The target is a thioredoxin domain-containing protein.

Target sequence: MNGKVSRNPMSIRTHLQSKDLERIQDNYIIFGYTPFCGTCKLAEKMLDIVNMSLKLDILKLDLNYYESLSTQYKISSVPVLIIVKDNEVVDTIFRFESVTSIYEILSKSIDE

Starting minibinder: NDGKHIIKVIEEDKNGNIAEGILIVEGGGKKVKIDIKIKDKEDNLSPDQRKEIEDLKKDSEDFLIFLARKGASPDDLRPFLAFFLRRLLDMVNQ

Folding the sequences together gives this model.
């Protein structure tokens, strides 16, 4: 496993599993869901449409298996987008209002 | 860049449901029209499911128009329309 040292020893990487760490670098998006969440299914479809354009690294996590992540970052509901830049959480988004609005939020986060 | 481009895509799932989209782009994205039809073979969707499908359809149509106005080429828009139709069909089967 080849991880970078973060500014905080309790970095987001400490809350992920080794299989997840193999799929990501310093900048990525976490889509948090649970299996019996109807709004999560719609949100995932919206996200997939956006990502056909943006081609971001998205880690889709069943938060039932990532309780420490939810505790550390105060993830109180699903669906959620967690934006990670330089191995730091820079934003959490709970509102999936439209495909275009998600596109604009994610596109802006990348361009900083 | 002033031409008229017509993009037609038909997607079918393994259950025989069909989604068809026609996208017309004129003036490099100044005029954009989209028409999507869904043929639900079993016709057994609940009102809530139909609303969710219609909401995503509208949302995706708006996004395709948005991309076209930002200058996405017709060749770039075709795979987006195909992908969008596939996602709508996935909702029909839920």
């Amino acid at each position: 496993m080849n991880g970078k040292v973060s500014r905080n020893p309790m970095s987001i990487r400490t809350h992920l599993q080794s299989k997840d760490l193999e799929r990501i670098q310093d900048n990525y998006i976490i889509f948090g869901y649970t299996p019996f969440c109807g709004t999560c299914k719609l949100a995932e479809k919206m996200l997939d449409i956006v990502n056909m354009s943006l081609k971001l690294d998205i880690l889709k996590l069943d938060l039932n298996y990532y309780e420490s992540l939810s505790t550390q970052y105060k993830i109180s509901s699903v669906p959620v987008l967690i934006i990670v830049k330089d191995n730091e959480v820079v934003d959490t988004i709970f509102r999936f209002e439209s495909v275009t609005s998600i596109y604009e939020i994610l596109s802006k986060s990348i361009d900083e | 860049n002033d031409g008229k481009h017509i993009i037609k895509v038909i997607e079918e799932d393994k259950n025989g449901n069909i989604a068809e989209g026609i996208l017309i782009v004129e003036g490099g994205g100044k005029k954009v029209k989209i028409d999507i039809k869904i043929k639900d073979k079993e016709d057994n969707l609940s009102p809530d499911q139909r609303k969710e499908i219609e909401d995503l359809k509208k949302d995706s149509e708006d996004f395709l128009i948005f991309l076209a106005r930002k200058g996405a080429s017709p060749d770039d828009l075709r795979p987006f329309l195909a992908f969008f139709l596939r996602r709508l069909l996935d909702m029909v089967n839920q």

All structures and outcomes here come from comparing computed models, and none is measured.

The first step, F63V in the binder's helix 1, makes the modelled interaction weaker. F63 lies against target I49, V99, T100 and Y103, whereas the valine variant cannot be placed reliably on the target. A short, branched side chain probably cannot span this largely hydrophobic patch as the ring does.

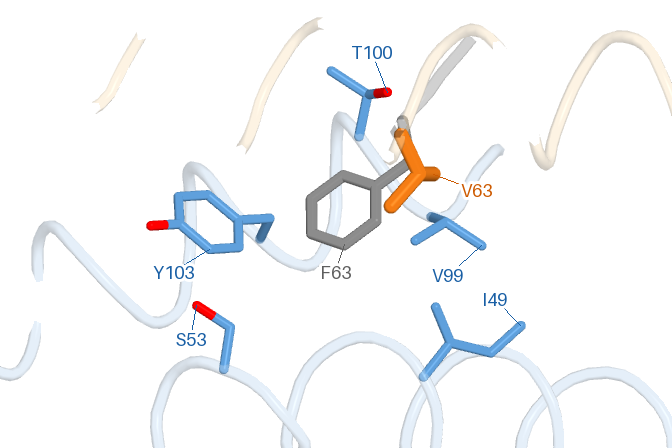
Binder edit F63V, with the old side chain in gray, the new one in orange, and target I49, S53, V99, T100 and Y103 in blue. Here and below, any dashes link polar atoms that lie close in one sampled model; the description keeps to bonds found in a majority of the models.

F83M, in helix 2 of the starting design, is predicted to be damaging. The phenylalanine covers target D48, I49 and M52; with methionine, the binder's position becomes uncertain. Methionine is also hydrophobic, so the loss suggests that a broad, rigid ring matters here.

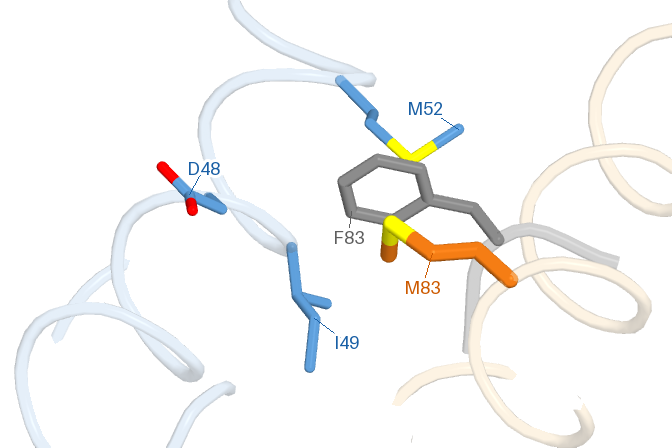
Binder edit F83M beside target D48, I49 and M52.

With L67F in helix 1 and F80S in helix 2, the modelled interface deteriorates. Binder L67 only grazes target S53, while F80 rests on target M52 and S53, and the variant has no dependable binding mode. Serine may leave the methionine uncovered, or the new ring may crowd the interface, but the step cannot separate these effects.

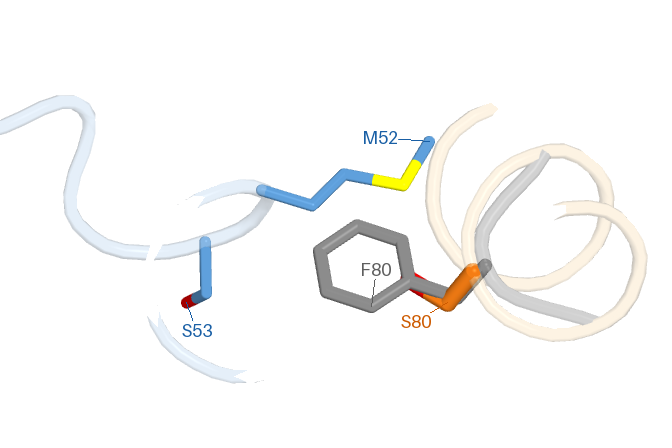
F80S near target M52 and S53, with the variant superimposed on the earlier design's pose.

The helix 1 edit L56V is computed to be unfavorable. Leucine reaches target L42 and K45, and no clear docking arrangement remains with valine. Being one carbon shorter, valine plausibly falls short of the target leucine and the nonpolar stem of the lysine.

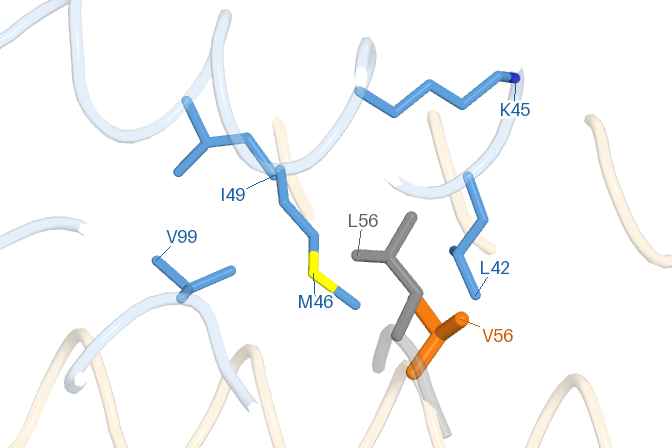
Binder edit L56V among target L42, K45, M46, I49 and V99.

The modelled interaction gets weaker with K70W, further along helix 1. The lysine makes only glancing contact with target Y103. Tryptophan could in principle stack on a tyrosine, but this complex is too uncertain to show any such contact, and the old contact does little to explain the loss.

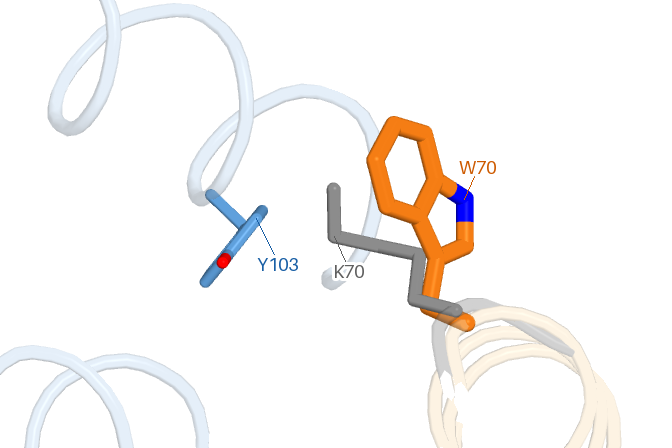
K70W near target Y103, with the variant overlaid on the earlier design's pose.

Combining L56Q with F83M is predicted to be damaging. Binder L56 normally meets target L42 and K45, and binder F83 meets target D48, I49 and M52; the variant has no well-defined placement. Glutamine brings a polar amide to a nonpolar contact, but F83M is already unfavorable alone, so the effect of L56Q is unknown.

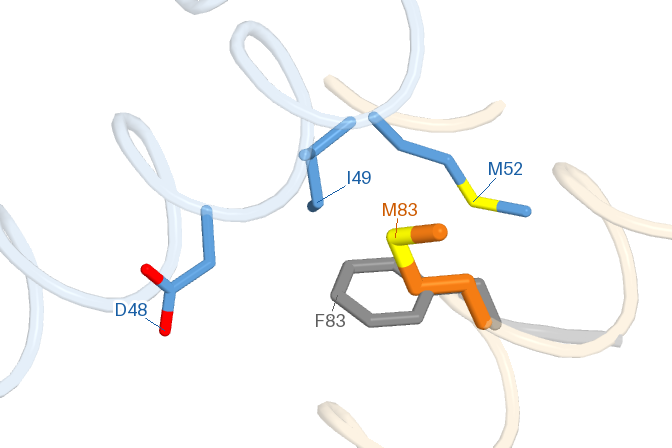
F83M at target D48, I49 and M52, with the variant aligned to the earlier design's pose.

The next step pairs F83I with D90A, both in helix 2, and the modelled interface deteriorates. It removes the ring that lies on target D48, I49 and M52 and an aspartate that just brushes target K45, leaving the docking unresolved. Loss of the ring is a likely cause given F83M, although losing a negative charge near the lysine could contribute.

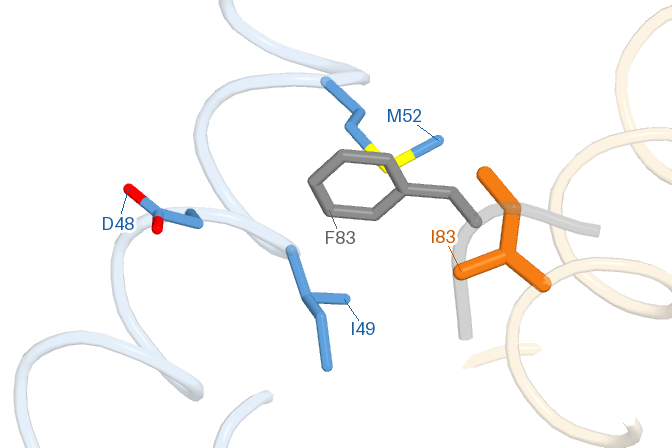
Binder edit F83I facing target D48, I49 and M52.

D35E, in the binder's strand 3, is predicted to be tolerated, with essentially no change. Neither aspartate nor glutamate keeps a consistent contact with the target, and the edit preserves the charge. It is not carried forward, so the starting sequence is still the best design so far.

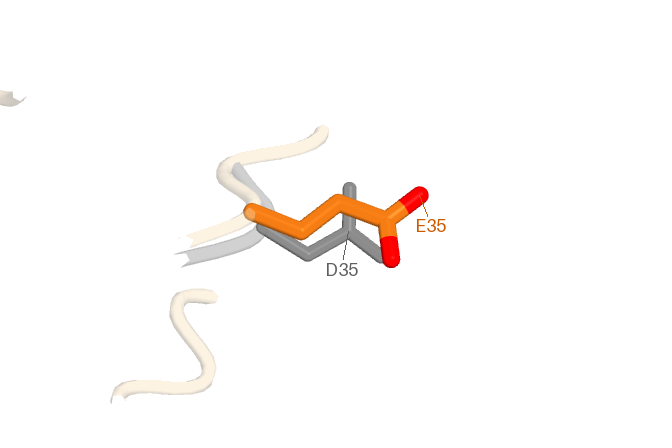
Binder edit D35E, with no target residue near enough to be drawn.

With D40P in a loop and F80L in helix 2, the modelled interface improves. Binder position 40 has no lasting target contact before or after. L80 keeps the contact F80 has with target M52 but gives up S53, and binder L67 now settles against target Y103. The smaller hydrophobic residue may let the helices seat better, and proline may stiffen the loop, but neither edit is tested alone. Both enter the best design so far.

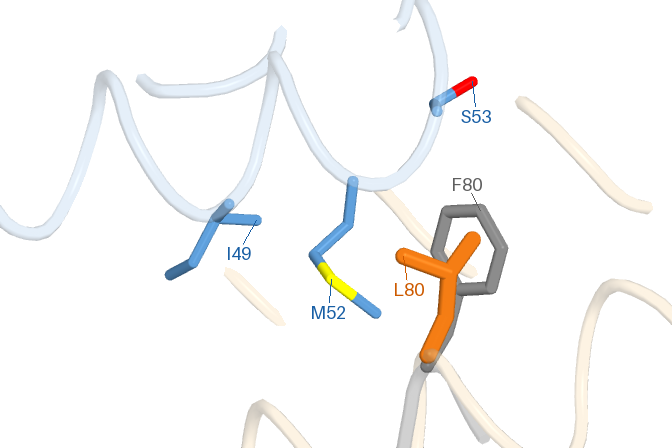
Binder edit F80L beside target I49, M52 and S53.

On this new background, F63L makes the modelled interaction much weaker. The ring's contacts with target I49, V99, T100 and Y103 give way to a complex with no trustworthy geometry. Since leucine and valine both fare worse than phenylalanine, hydrophobicity alone seems insufficient: the site probably needs the ring's size and flat shape.

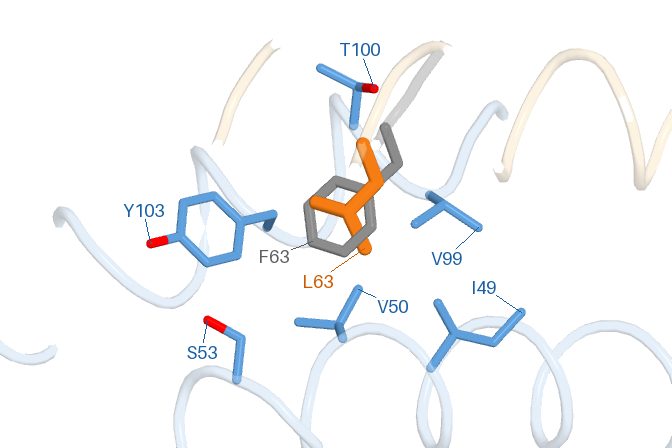
Binder edit F63L surrounded by target I49, V50, S53, V99, T100 and Y103.

D59E, in helix 1, is computed to be strongly unfavorable. The aspartate sits against target S98 and V99, where a loop leads into a helix, and hydrogen bonds to the V99 backbone. With glutamate, the binder finds no convincing position. The charge is unchanged, so the likely problem is length, with the extra methylene carrying the carboxylate past a backbone group that cannot easily follow.

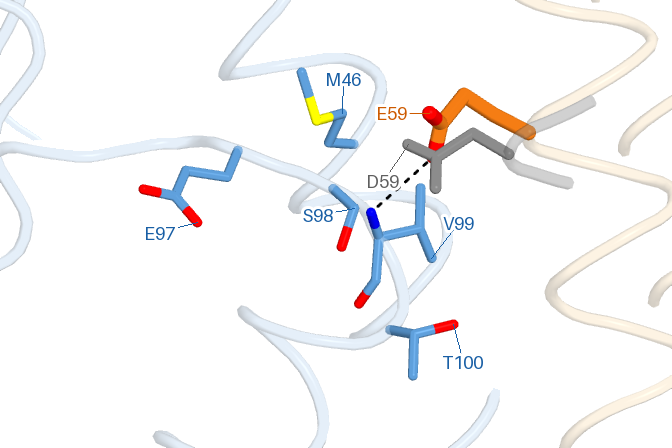
Binder edit D59E near target M46, E97, S98, V99 and T100.

Together, L67S in helix 1 and P79F in helix 2 are predicted to be severely damaging. In the best design so far, L67 leans on target Y103 and P79 only skims target M52; the variant's contacts cannot be read reliably. Serine would give up nonpolar contact with the tyrosine, and a bulky ring in place of proline might disturb helix 2. Either or both could be responsible.

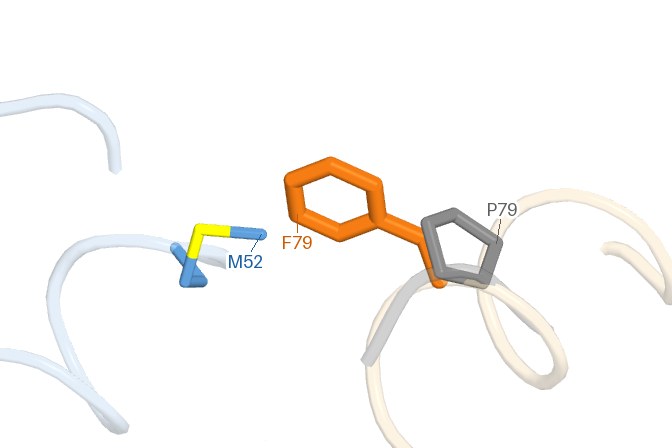
P79F near target M52, with the variant superimposed on the earlier design's pose.

R87I, in helix 2, makes the modelled interaction much stronger. Arginine hardly reaches target K45, whereas isoleucine fits against both K45 and I49. In helix 1, binder E52 also gains contact with target L42, and binder L56 with target I49. Replacing a positive charge beside a lysine with a compact hydrophobic group plausibly removes repulsion and lets both helices sit closer to the target. R87I joins D40P and F80L in the best design so far.

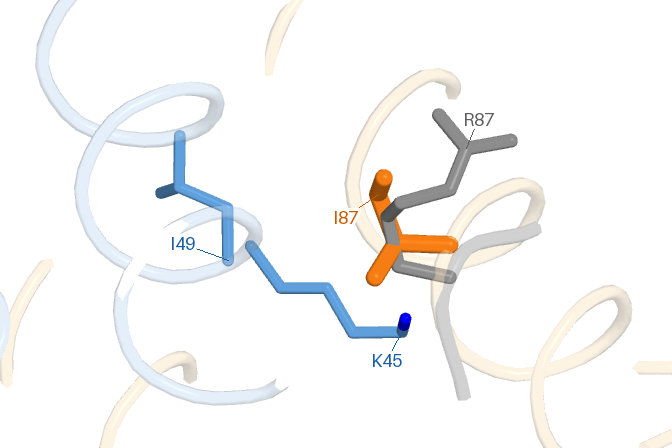
Binder edit R87I next to target K45 and I49.

P79Q leaves the modelled interface about as it is. Glutamine, like the binder's proline, has only marginal contact with target M52. This position appears to lie at the rim and does not seem to require proline. The edit is not kept.

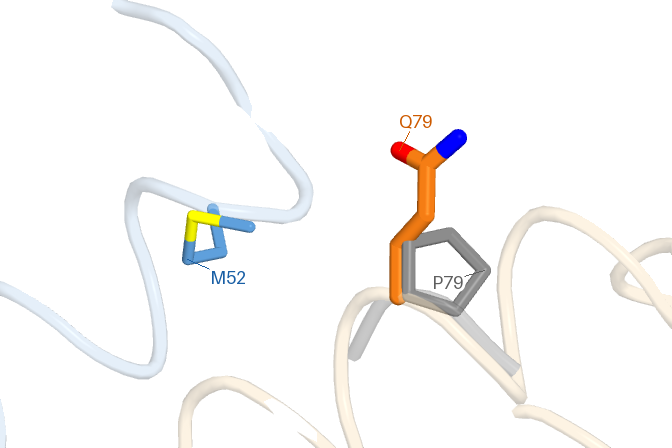
Binder edit P79Q beside target M52.

F84I, also in helix 2, is predicted to be advantageous. Both side chains touch target I49, so the contacts alone do not explain the gain. The smaller isoleucine may simply fit the available space more comfortably. The edit becomes part of the best design so far.

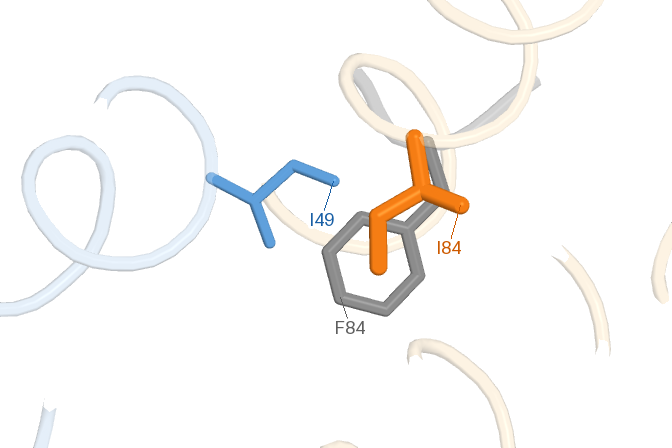
Binder edit F84I next to target I49.

F66Y in helix 1 with M91D in helix 2 is computed to be roughly neutral. Y66 retains the ring's contacts with target T100, Y103 and E104 and adds a hydrogen bond to E104. D91 stays against target K45, as methionine does, and forms a salt bridge with it. Binder E52 also gains a salt bridge to K45, but binder L56 loses target I49. That loss, and the cost of stripping water from polar groups, may offset the new bonds. Neither edit is carried forward.

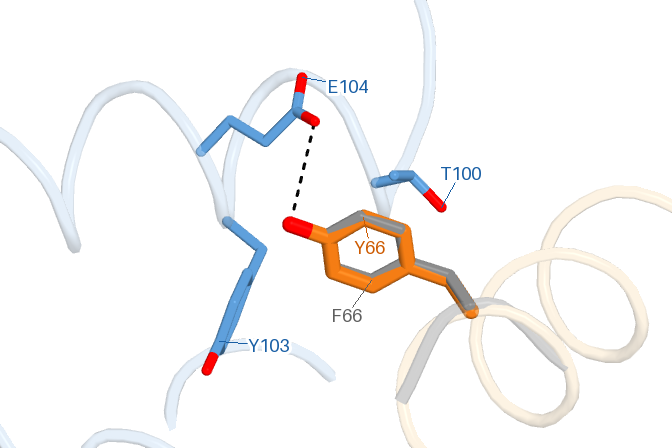
Binder edit F66Y beside target T100, Y103 and E104.

The best design overall carries D40P, F80L, F84I and R87I. Its modelled interaction is much stronger than that of the starting design, and its interface is predicted with confidence.

Final sequence: NDGKHIIKVIEEDKNGNIAEGILIVEGGGKKVKIDIKIKPKEDNLSPDQRKEIEDLKKDSEDFLIFLARKGASPDDLRPLLAFILRILLDMVNQ

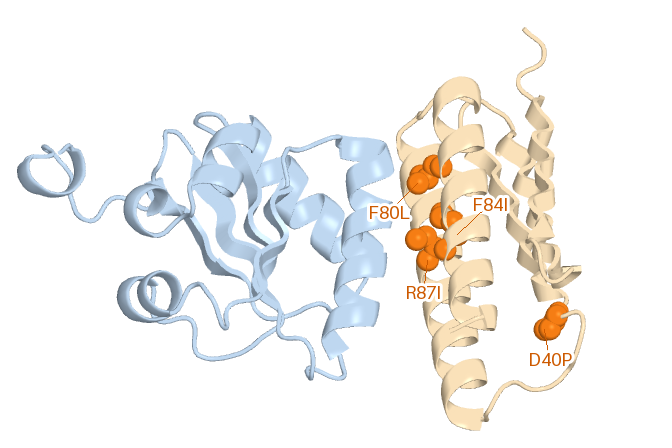
The whole final complex, with the target in pale blue, the binder in pale orange, and side chains that differ from the start as orange spheres.

The predictions favor a binder that lays two largely hydrophobic helix faces over target I49, M52, V99 and Y103. Phenylalanine is preferred at binder position 63, where it covers target I49, V50, V99, T100 and Y103, and at 83, against target D48, I49 and M52. Binder position 59 favors a short aspartate that can hydrogen bond to the backbone of target V99, and 56 a leucine long enough to reach target L42, K45 and I49. Binder F66 and L67 add cover around target Y103.

On the binder's helix 2, aliphatic side chains suit the positions around F83: isoleucine at 84 against target I49, isoleucine at 87 against target K45, and leucine at 80 against target M52, though the evidence for leucine comes from a paired edit. The models argue against replacing the rings at binder positions 63 and 83, shortening 56, lengthening 59, putting tryptophan at 70, or leaving arginine at 87 beside target K45. Added polar bonds to target K45 and E104, tried together, bring no net predicted gain.